The target was a DUF2199 domain-containing protein from Streptosporangiaceae: MTDSALCACGAPLDERDRQIRFRLPDPVLALDPAELEAGRWGNDVMMAVENVGAFVRCLLPVRLSHGFSATFALWLGVHPADLQAAYDVWTAPEYIDLELSGFVANAIEPWGADLLAAPARAVVKDPEHVPYIVESSHDLLAQVITEEWPHHEVIR

The starting nanobody, numbered sequentially along its chain, was: QVQLVESGGGLVQAGGSLRLSCAASGRSFSVYSMAWFRQAPGKEREFVAAVIGGSNTYYADSVKGRFTISRDNAKNTVFLQMNSLKPEDTAVYYCAANRNFFGVYSASRYAYWGQGTQVTVSS

A model of the two together, with the target as the first chain:
């Protein structure tokens, strides 16, 4: 499944700078279909699922060797009040000021489940894009954000 | 849906150590927040420790520095290492799980519970 970087509207982009899009947060993928239908609200960039949590799609850009890059369009688990705040400003000029704190809600290969629930802060860098993950107090995620990785290990 | 089974409880003298294990069955163990709660006779169930993800841990003030929670996602198991045990640590210890990463201190946020294991600390 080849995904591109997403604009704030959710539309993919394509390039050698690959985009990997996670359809759902991992805790949501773990639900039976009946559980999911019973309490889900949302769209391709924001969702809330009863008894699971609230989520905002964010971009995690990763610098790769040999001039490659990968951007993961993942889900950040956020407090419900922060989802509401994101919803309230999503199409407003104030969107550019949005900051989110939360937990990474997708396991991302090659790092796997070690990134799941890693704390992260996301900010809006471009009013046409979903927020970008920019820092973490979790050691491995901080390395993913700041270091260059072998492209063979990250993209296939 | 996950089933949780605790083990490792028993009788131990004050100052001793005990390690509890909680085996989880079901798929997708890595997405669950895992916690230990305890309940002494006649008291409300109280929070002991939680781990979310691979490394984010939380402890009740009464156990901080003495207890360590950890998890092994490959074995679908969460552990509670209890050191420097005191008579007031005597309780039934329950393993709990939820998919929610927030509100880790509240028993009401956990959807799945084990049957409990008795820990008795003699003076």
């Amino acid at each position: 499944m080849t995904d591109s970087a997403l604009c704030a509207c959710g539309a993919p982009l394509d390039e050698r700078d690959r985009q990997i899009r996670f359809r759902l947060p991992d805790p949501v993928l773990a639900l039976d279909p009946a559980e999911l239908e019973a309490g889900r609200w949302g769209n391709d960039v924001m969702m809330a699922v009863e008894n699971v949590g609230a989520f905002v799609r964010c971009l995690l850009p990763v610098r790769l060797s040999h001039g490659f890059s990968a951007t993961f369009a993942l889900w950040l688990g956020v407090h419900p009040a922060d989802l509401q705040a994101a919803y309230d400003v999503w199409t407003a000029p104030e969107y550019i000021d949005l900051e989110l704190s939360g937990f990474v809600a997708n396991a991302i290969e090659p790092w796997g489940a070690d990134l799941l629930a890693a704390p992260a802060r996301a900010v809006v860098k471009d009013p046409e894009h979903v927020p970008y993950i920019v820092e973490s107090s979790h050691d491995l995620l901080a390395q993913v954000i700041t270091e260059e990785w072998p492209h063979h290990e990250v993209i296939r | 849906q996950v089933q949780l089974v605790e083990s490792g409880g028993g009788l131990v003298q004050a100052g001793g150590s005990l390690r509890l294990s909680c085996a989880a069955s079901g798929r997708s163990f890595s997405v669950y927040s895992m916690a230990w709660f305890r309940q002494a006779p006649g008291k409300e169930r109280e929070f002991v420790a939680a781990v979310i993800g691979g490394s984010n841990t939380y402890y009740a003030d009464s156990v901080k520095g003495r207890f360590t929670i950890s998890r092994d996602n490959a074995k679908n198991t969460v552990f509670l290492q209890m050191n420097s045990l005191k008579p007031e640590d005597t309780a039934v210890y329950y393993c709990a799980a939820n998919r929610n990463f927030f509100g880790v201190y509240s028993a009401s946020r956990y959807a799945y519970w084990g049957q409990g294991t008795q820990v008795t600390v003699s003076s």

All structures and changes in binding were computed predictions rather than measurements.

The first design carried p.Phe102His in the binder's CDR3, which I judged a loss for predicted binding. Neither it nor the starting nanobody could be placed on the target with confidence, so no contacts explained the result, and Phe102 was kept.

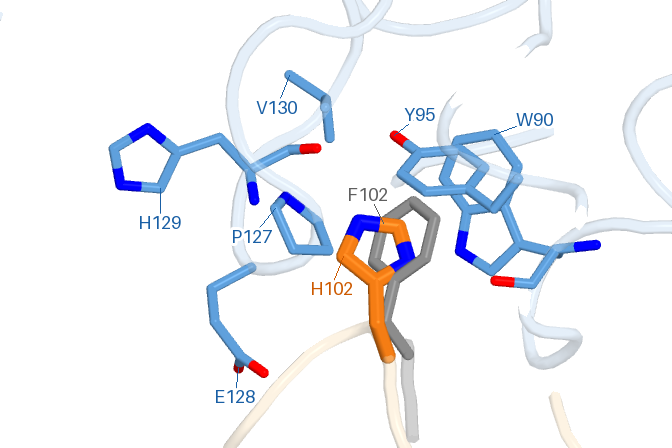
The p.Phe102His site near target Trp90, Tyr95 and His129, with the old binder laid onto the new pose, the old side chain gray, the new one orange and target residues blue. Throughout, dashed lines are the polar contacts of just the one model drawn; some don't hold up in repeat predictions, and the text doesn't count them.

Benchmarked against the starting nanobody, which remained the working design, the CDR3 variant p.Arg99Lys ranked lower for predicted binding. The substitution preserved the positive charge while exchanging a guanidinium group for an amine. The binding mode remained uncertain, leaving the decline unexplained, and lysine was not adopted.

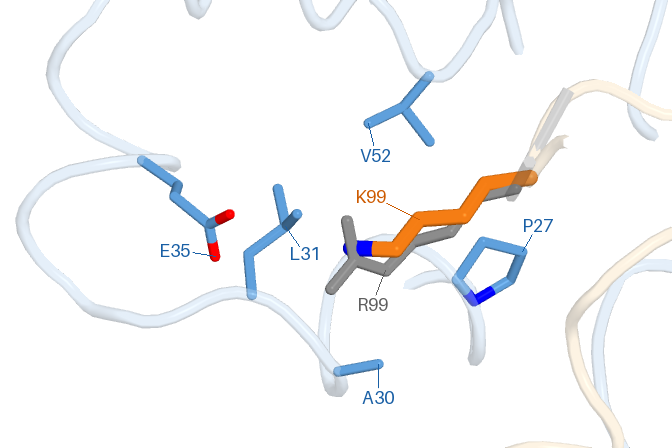
The p.Arg99Lys site with target Pro27, Ala30, Leu31, Glu35 and Val52.

The modelled interface after p.Asn56Tyr, in CDR2, was plausibly less stable. A small amide had given way to a bulky aromatic ring, but with no reliable pose before or after, the cost could not be traced to any contact. Asn56 stayed in place.

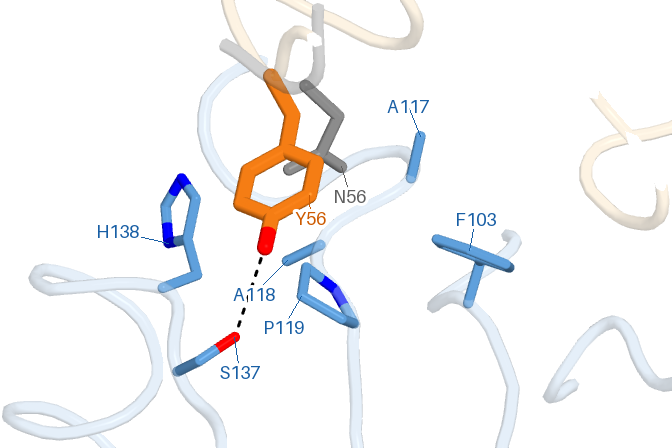
The p.Asn56Tyr site with target Phe103, Ala117, Pro119 and His138.

I counted p.Arg99Leu, in CDR3, as a large gain for predicted binding. Whereas the arginine version had no dependable placement, this design settled onto the target with Leu99 against target Pro27, Ala30 and Val52. All three are nonpolar, which suggested that leucine could be buried there without the cost of stripping water from a charged arginine or lysine. This became the working design.

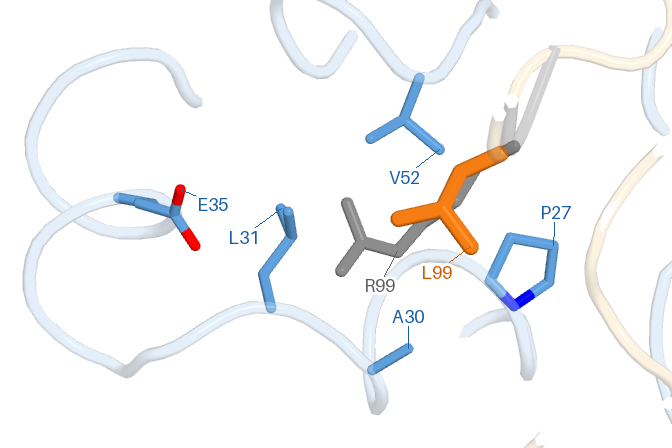
The p.Arg99Leu site with target Pro27, Ala30, Leu31, Glu35 and Val52.

Tested again on the Leu99 background, p.Phe102His ranked far below the working design for predicted binding. The binder's Phe102 had rested against target Gly77, Val78, His79 and Phe103, but with histidine the complex could no longer be modelled confidently. The smaller, more polar imidazole was probably a poor replacement for a phenyl ring on this largely nonpolar surface, and the substitution was discarded.

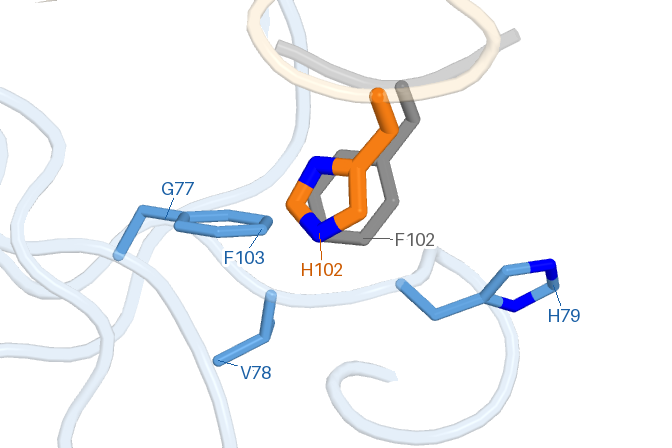
The p.Phe102His site with target Gly77, Val78, His79 and Phe103.

After p.Ser28His, in CDR1, the computed interface was plausibly as stable as before. Serine had only grazed target Ala30, whereas histidine packed against it, and the binder's Ser55 gained a hydrogen bond to target His138. These added contacts brought no evident advantage, so the working design kept Ser28.

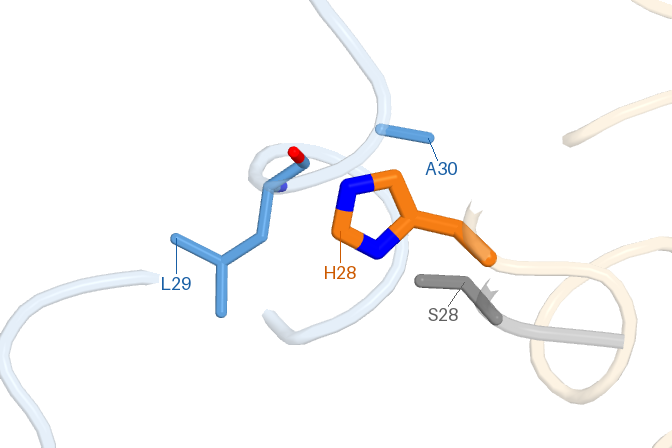
The p.Ser28His site with target Leu29 and Ala30.

I regarded p.Asn56Val, in CDR2, as neutral for predicted binding. Asparagine had formed a hydrogen bond to the backbone of target Ala117, while valine, whose side chain cannot do so, merely brushed target Ala117 and Pro119. The binder's Ile52 also lost its packing against target Phe103. The hydrogen bond may have been worth little overall, since an unbound amide can make similar bonds with water. Valine was not carried forward.

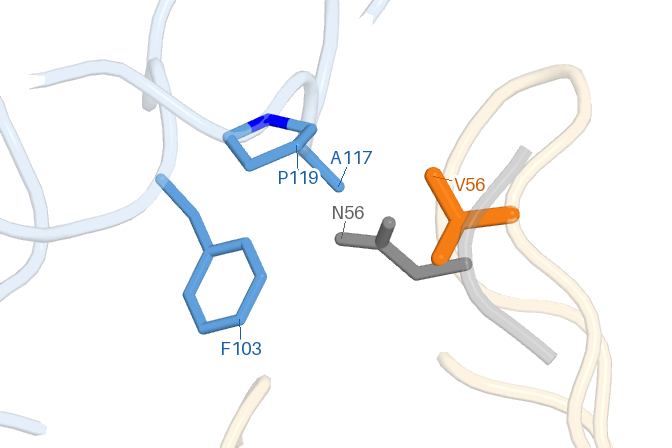
The p.Asn56Val site with target Phe103, Ala117 and Pro119.

Compared with the working design, the CDR1 variant p.Ser30Tyr ranked higher for predicted binding. Serine had made only glancing contact with target Ala113 and Leu116. Tyrosine lay against target Asp26 and Leu116 and formed a hydrogen bond to Asp26, so a ring tipped with a hydroxyl appeared to suit this meeting of acidic and nonpolar surfaces. Elsewhere, the binder's Tyr32 gained packing against target Ala30, while its Ile52 lost packing against target Phe103. Tyr30 joined Leu99 in the working design.

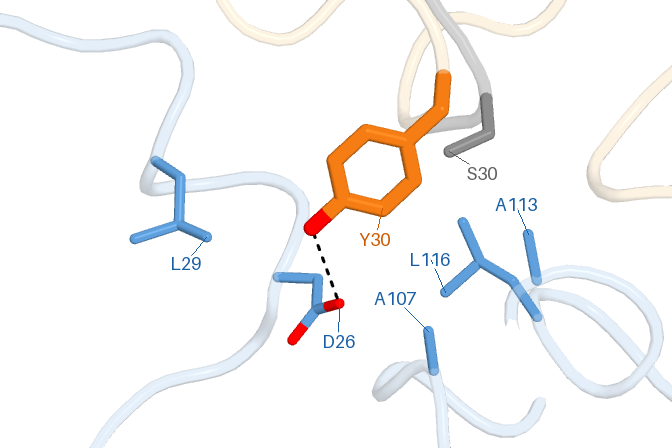
The p.Ser30Tyr site with target Asp26, Leu29, Ala107, Ala113 and Leu116.

When p.Ser28His was repeated alongside Tyr30, the predicted stability of the interface was about unchanged. Ser28 already sat against target Ala30 in this background. Histidine kept that contact, extended it to target Leu29 and formed a hydrogen bond to the Leu29 backbone, while the binder's Tyr30 gained packing against target Ala113. However, the salt bridge between binder Arg27 and target Asp32 disappeared, possibly offsetting these gains. Serine was again retained.

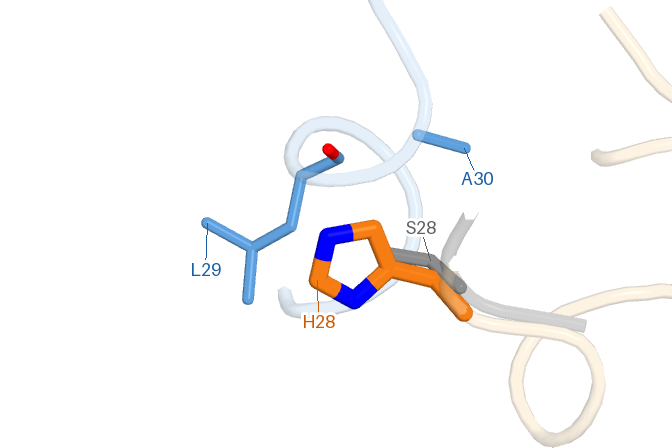
The p.Ser28His site in the Tyr30 background, with target Leu29 and Ala30.

I judged p.Phe102Leu, in CDR3, a setback for predicted binding. Leucine still met target His79 and Phe103 but lacked the phenyl ring's contacts with target Gly77 and Val78. Binder Tyr30 and Leu99 gained packing against target Ala113 and Pro27, respectively, whereas binder Arg27 lost its salt bridge to target Asp32 and binder Tyr32 its packing against target Ala30. Together with the histidine results, this suggested that position 102 benefited from both nonpolar character and the breadth of a phenyl ring. Phe102 was kept.

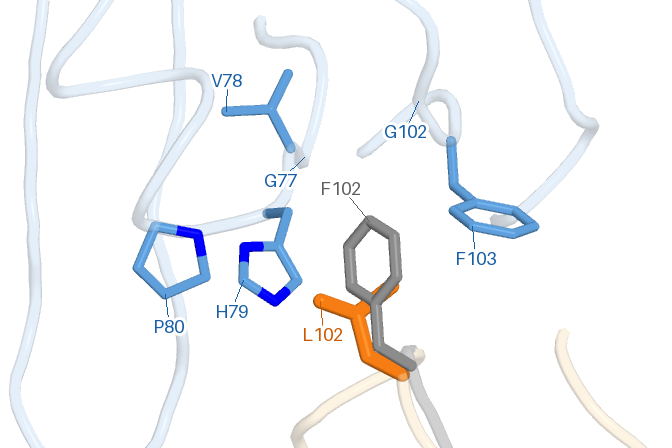
The p.Phe102Leu site with target Gly77, Val78, His79 and Phe103.

Set against the working design, the CDR2 variant p.Ile52Leu ranked higher for computed binding. Isoleucine had packed against target Ala117, whereas leucine made only light contact with target Leu116 and Ala117, so the contacts did not account for the improvement. Moving the side-chain branch away from the backbone may have eased the fit of the loop, although this remained conjecture. Leu52 was carried forward with Tyr30 and Leu99.

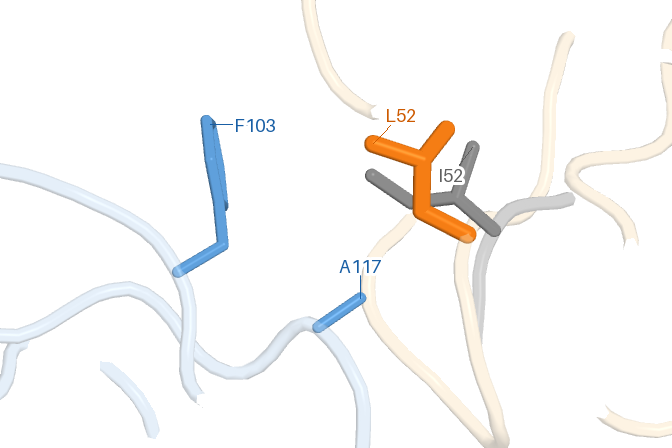
The p.Ile52Leu site with target Phe103 and Ala117.

The interface after p.Leu99Glu, in CDR3, was predicted to be far less stable. Leucine had lain against target Ala30 and Val52, and with glutamate no reliable binding mode was found. Because arginine and lysine had also fared poorly here, the simplest inference was that this nonpolar patch disfavored a charged side chain of either sign. The working design retained Leu99.

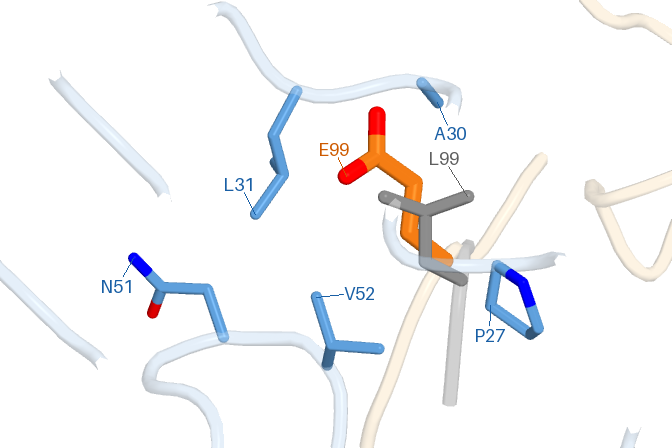
The p.Leu99Glu variant laid onto the earlier design's pose, with target Pro27, Ala30, Leu31, Asn51 and Val52.

I counted p.Phe101Leu, also in CDR3, as a heavy loss for predicted binding. The binder's Phe101 had spanned target Pro27, Phe103, Ala105 and Ala117, of which leucine held only Phe103. Hydrophobicity alone thus seemed insufficient, presumably because the smaller side chain could not bridge residues from such separate stretches of the target chain. The substitution was rejected.

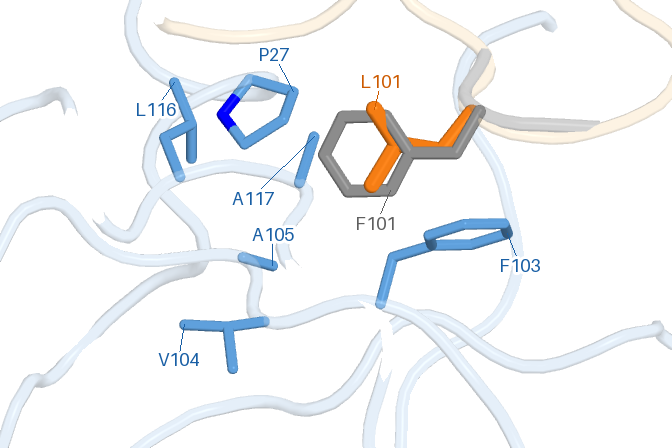
The p.Phe101Leu site with target Pro27, Phe103, Ala105 and Ala117.

Benchmarked against the same working design, p.Phe101Ile ranked far lower for predicted binding. Like leucine, isoleucine preserved only the contact with target Phe103. Although binder Leu52 gained packing against target Ala117, CDR1 lost the hydrogen bond from Arg27 to the backbone of target Leu31, as well as the packing of Ser28 and Tyr32 against target Ala30. Similar results from two differently branched side chains pointed to a need for the size and flat shape of the ring, and Phe101 remained.

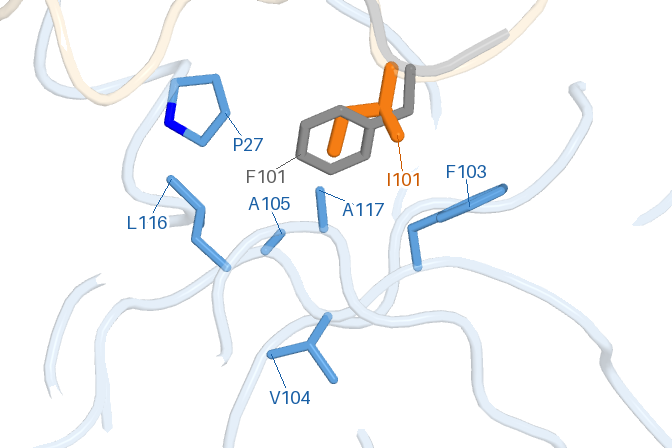
The p.Phe101Ile site with target Pro27, Phe103, Ala105 and Ala117.

With p.Val31Asn, in CDR1, the modelled interface was plausibly much less stable. Valine had nestled against target Asp26, Pro27 and Leu116, whereas the asparagine design could not be positioned with confidence. The two side chains are broadly similar in size, so the likelier cause was the introduction of a polar amide against proline and leucine. Val31 was kept.

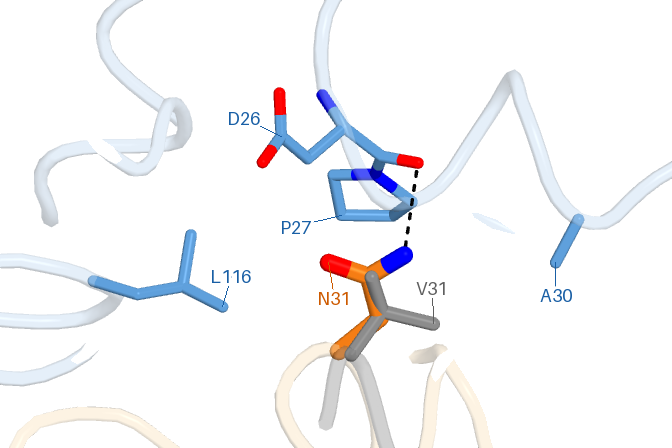
The p.Val31Asn site with target Asp26, Pro27, Ala30 and Leu116.

The best design overall combined p.Ser30Tyr, p.Ile52Leu and p.Arg99Leu. It had a confidently modelled interface and ranked far above the starting nanobody for predicted binding.

Its sequence was: QVQLVESGGGLVQAGGSLRLSCAASGRSFYVYSMAWFRQAPGKEREFVAAVLGGSNTYYADSVKGRFTISRDNAKNTVFLQMNSLKPEDTAVYYCAANLNFFGVYSASRYAYWGQGTQVTVSS

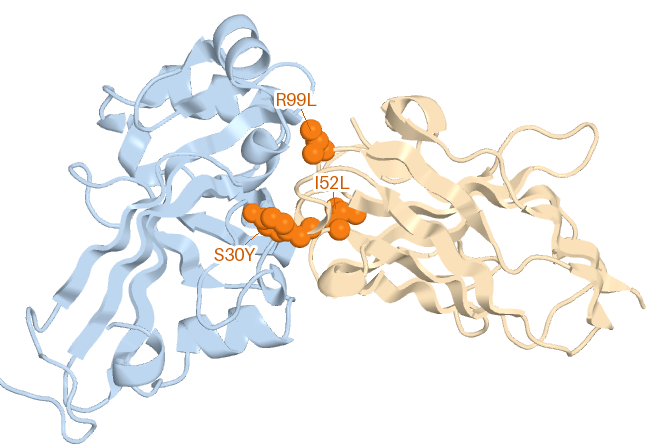
The whole final complex, with the target pale blue, the binder pale orange and the side chains that differ from the start shown as orange spheres.

Taken together, the predictions favored a binder that presented nonpolar CDR3 side chains to this target. These were a leucine at position 99 against target Ala30 and Val52, a phenylalanine at 101 across target Pro27, Phe103, Ala105 and Ala117, and another at 102 against target Gly77, Val78, His79 and Phe103. In CDR1, they favored a small nonpolar valine at 31 and a tyrosine at 30 that could both cover target Leu116 and hydrogen bond to target Asp26. In CDR2, leucine was preferred to isoleucine at 52, for reasons the contacts did not reveal.

Polar contacts completed the modelled interface. Binder Arg27 paired with target Asp32 and bonded to the backbone of target Ala30 and Leu31, while binder Gly54, Ser55 and Asn100 formed hydrogen bonds with target Ala113, His138 and Val52, respectively, although none of these binder positions was tested by substitution. Position 28 accepted serine or histidine and position 56 asparagine or valine, with tyrosine at 56 disfavored in the starting background. Above all, the predictions argued against a charge at binder position 99, a polar replacement at 31 or 102, and a smaller aliphatic side chain in place of either phenyl ring at 101 and 102.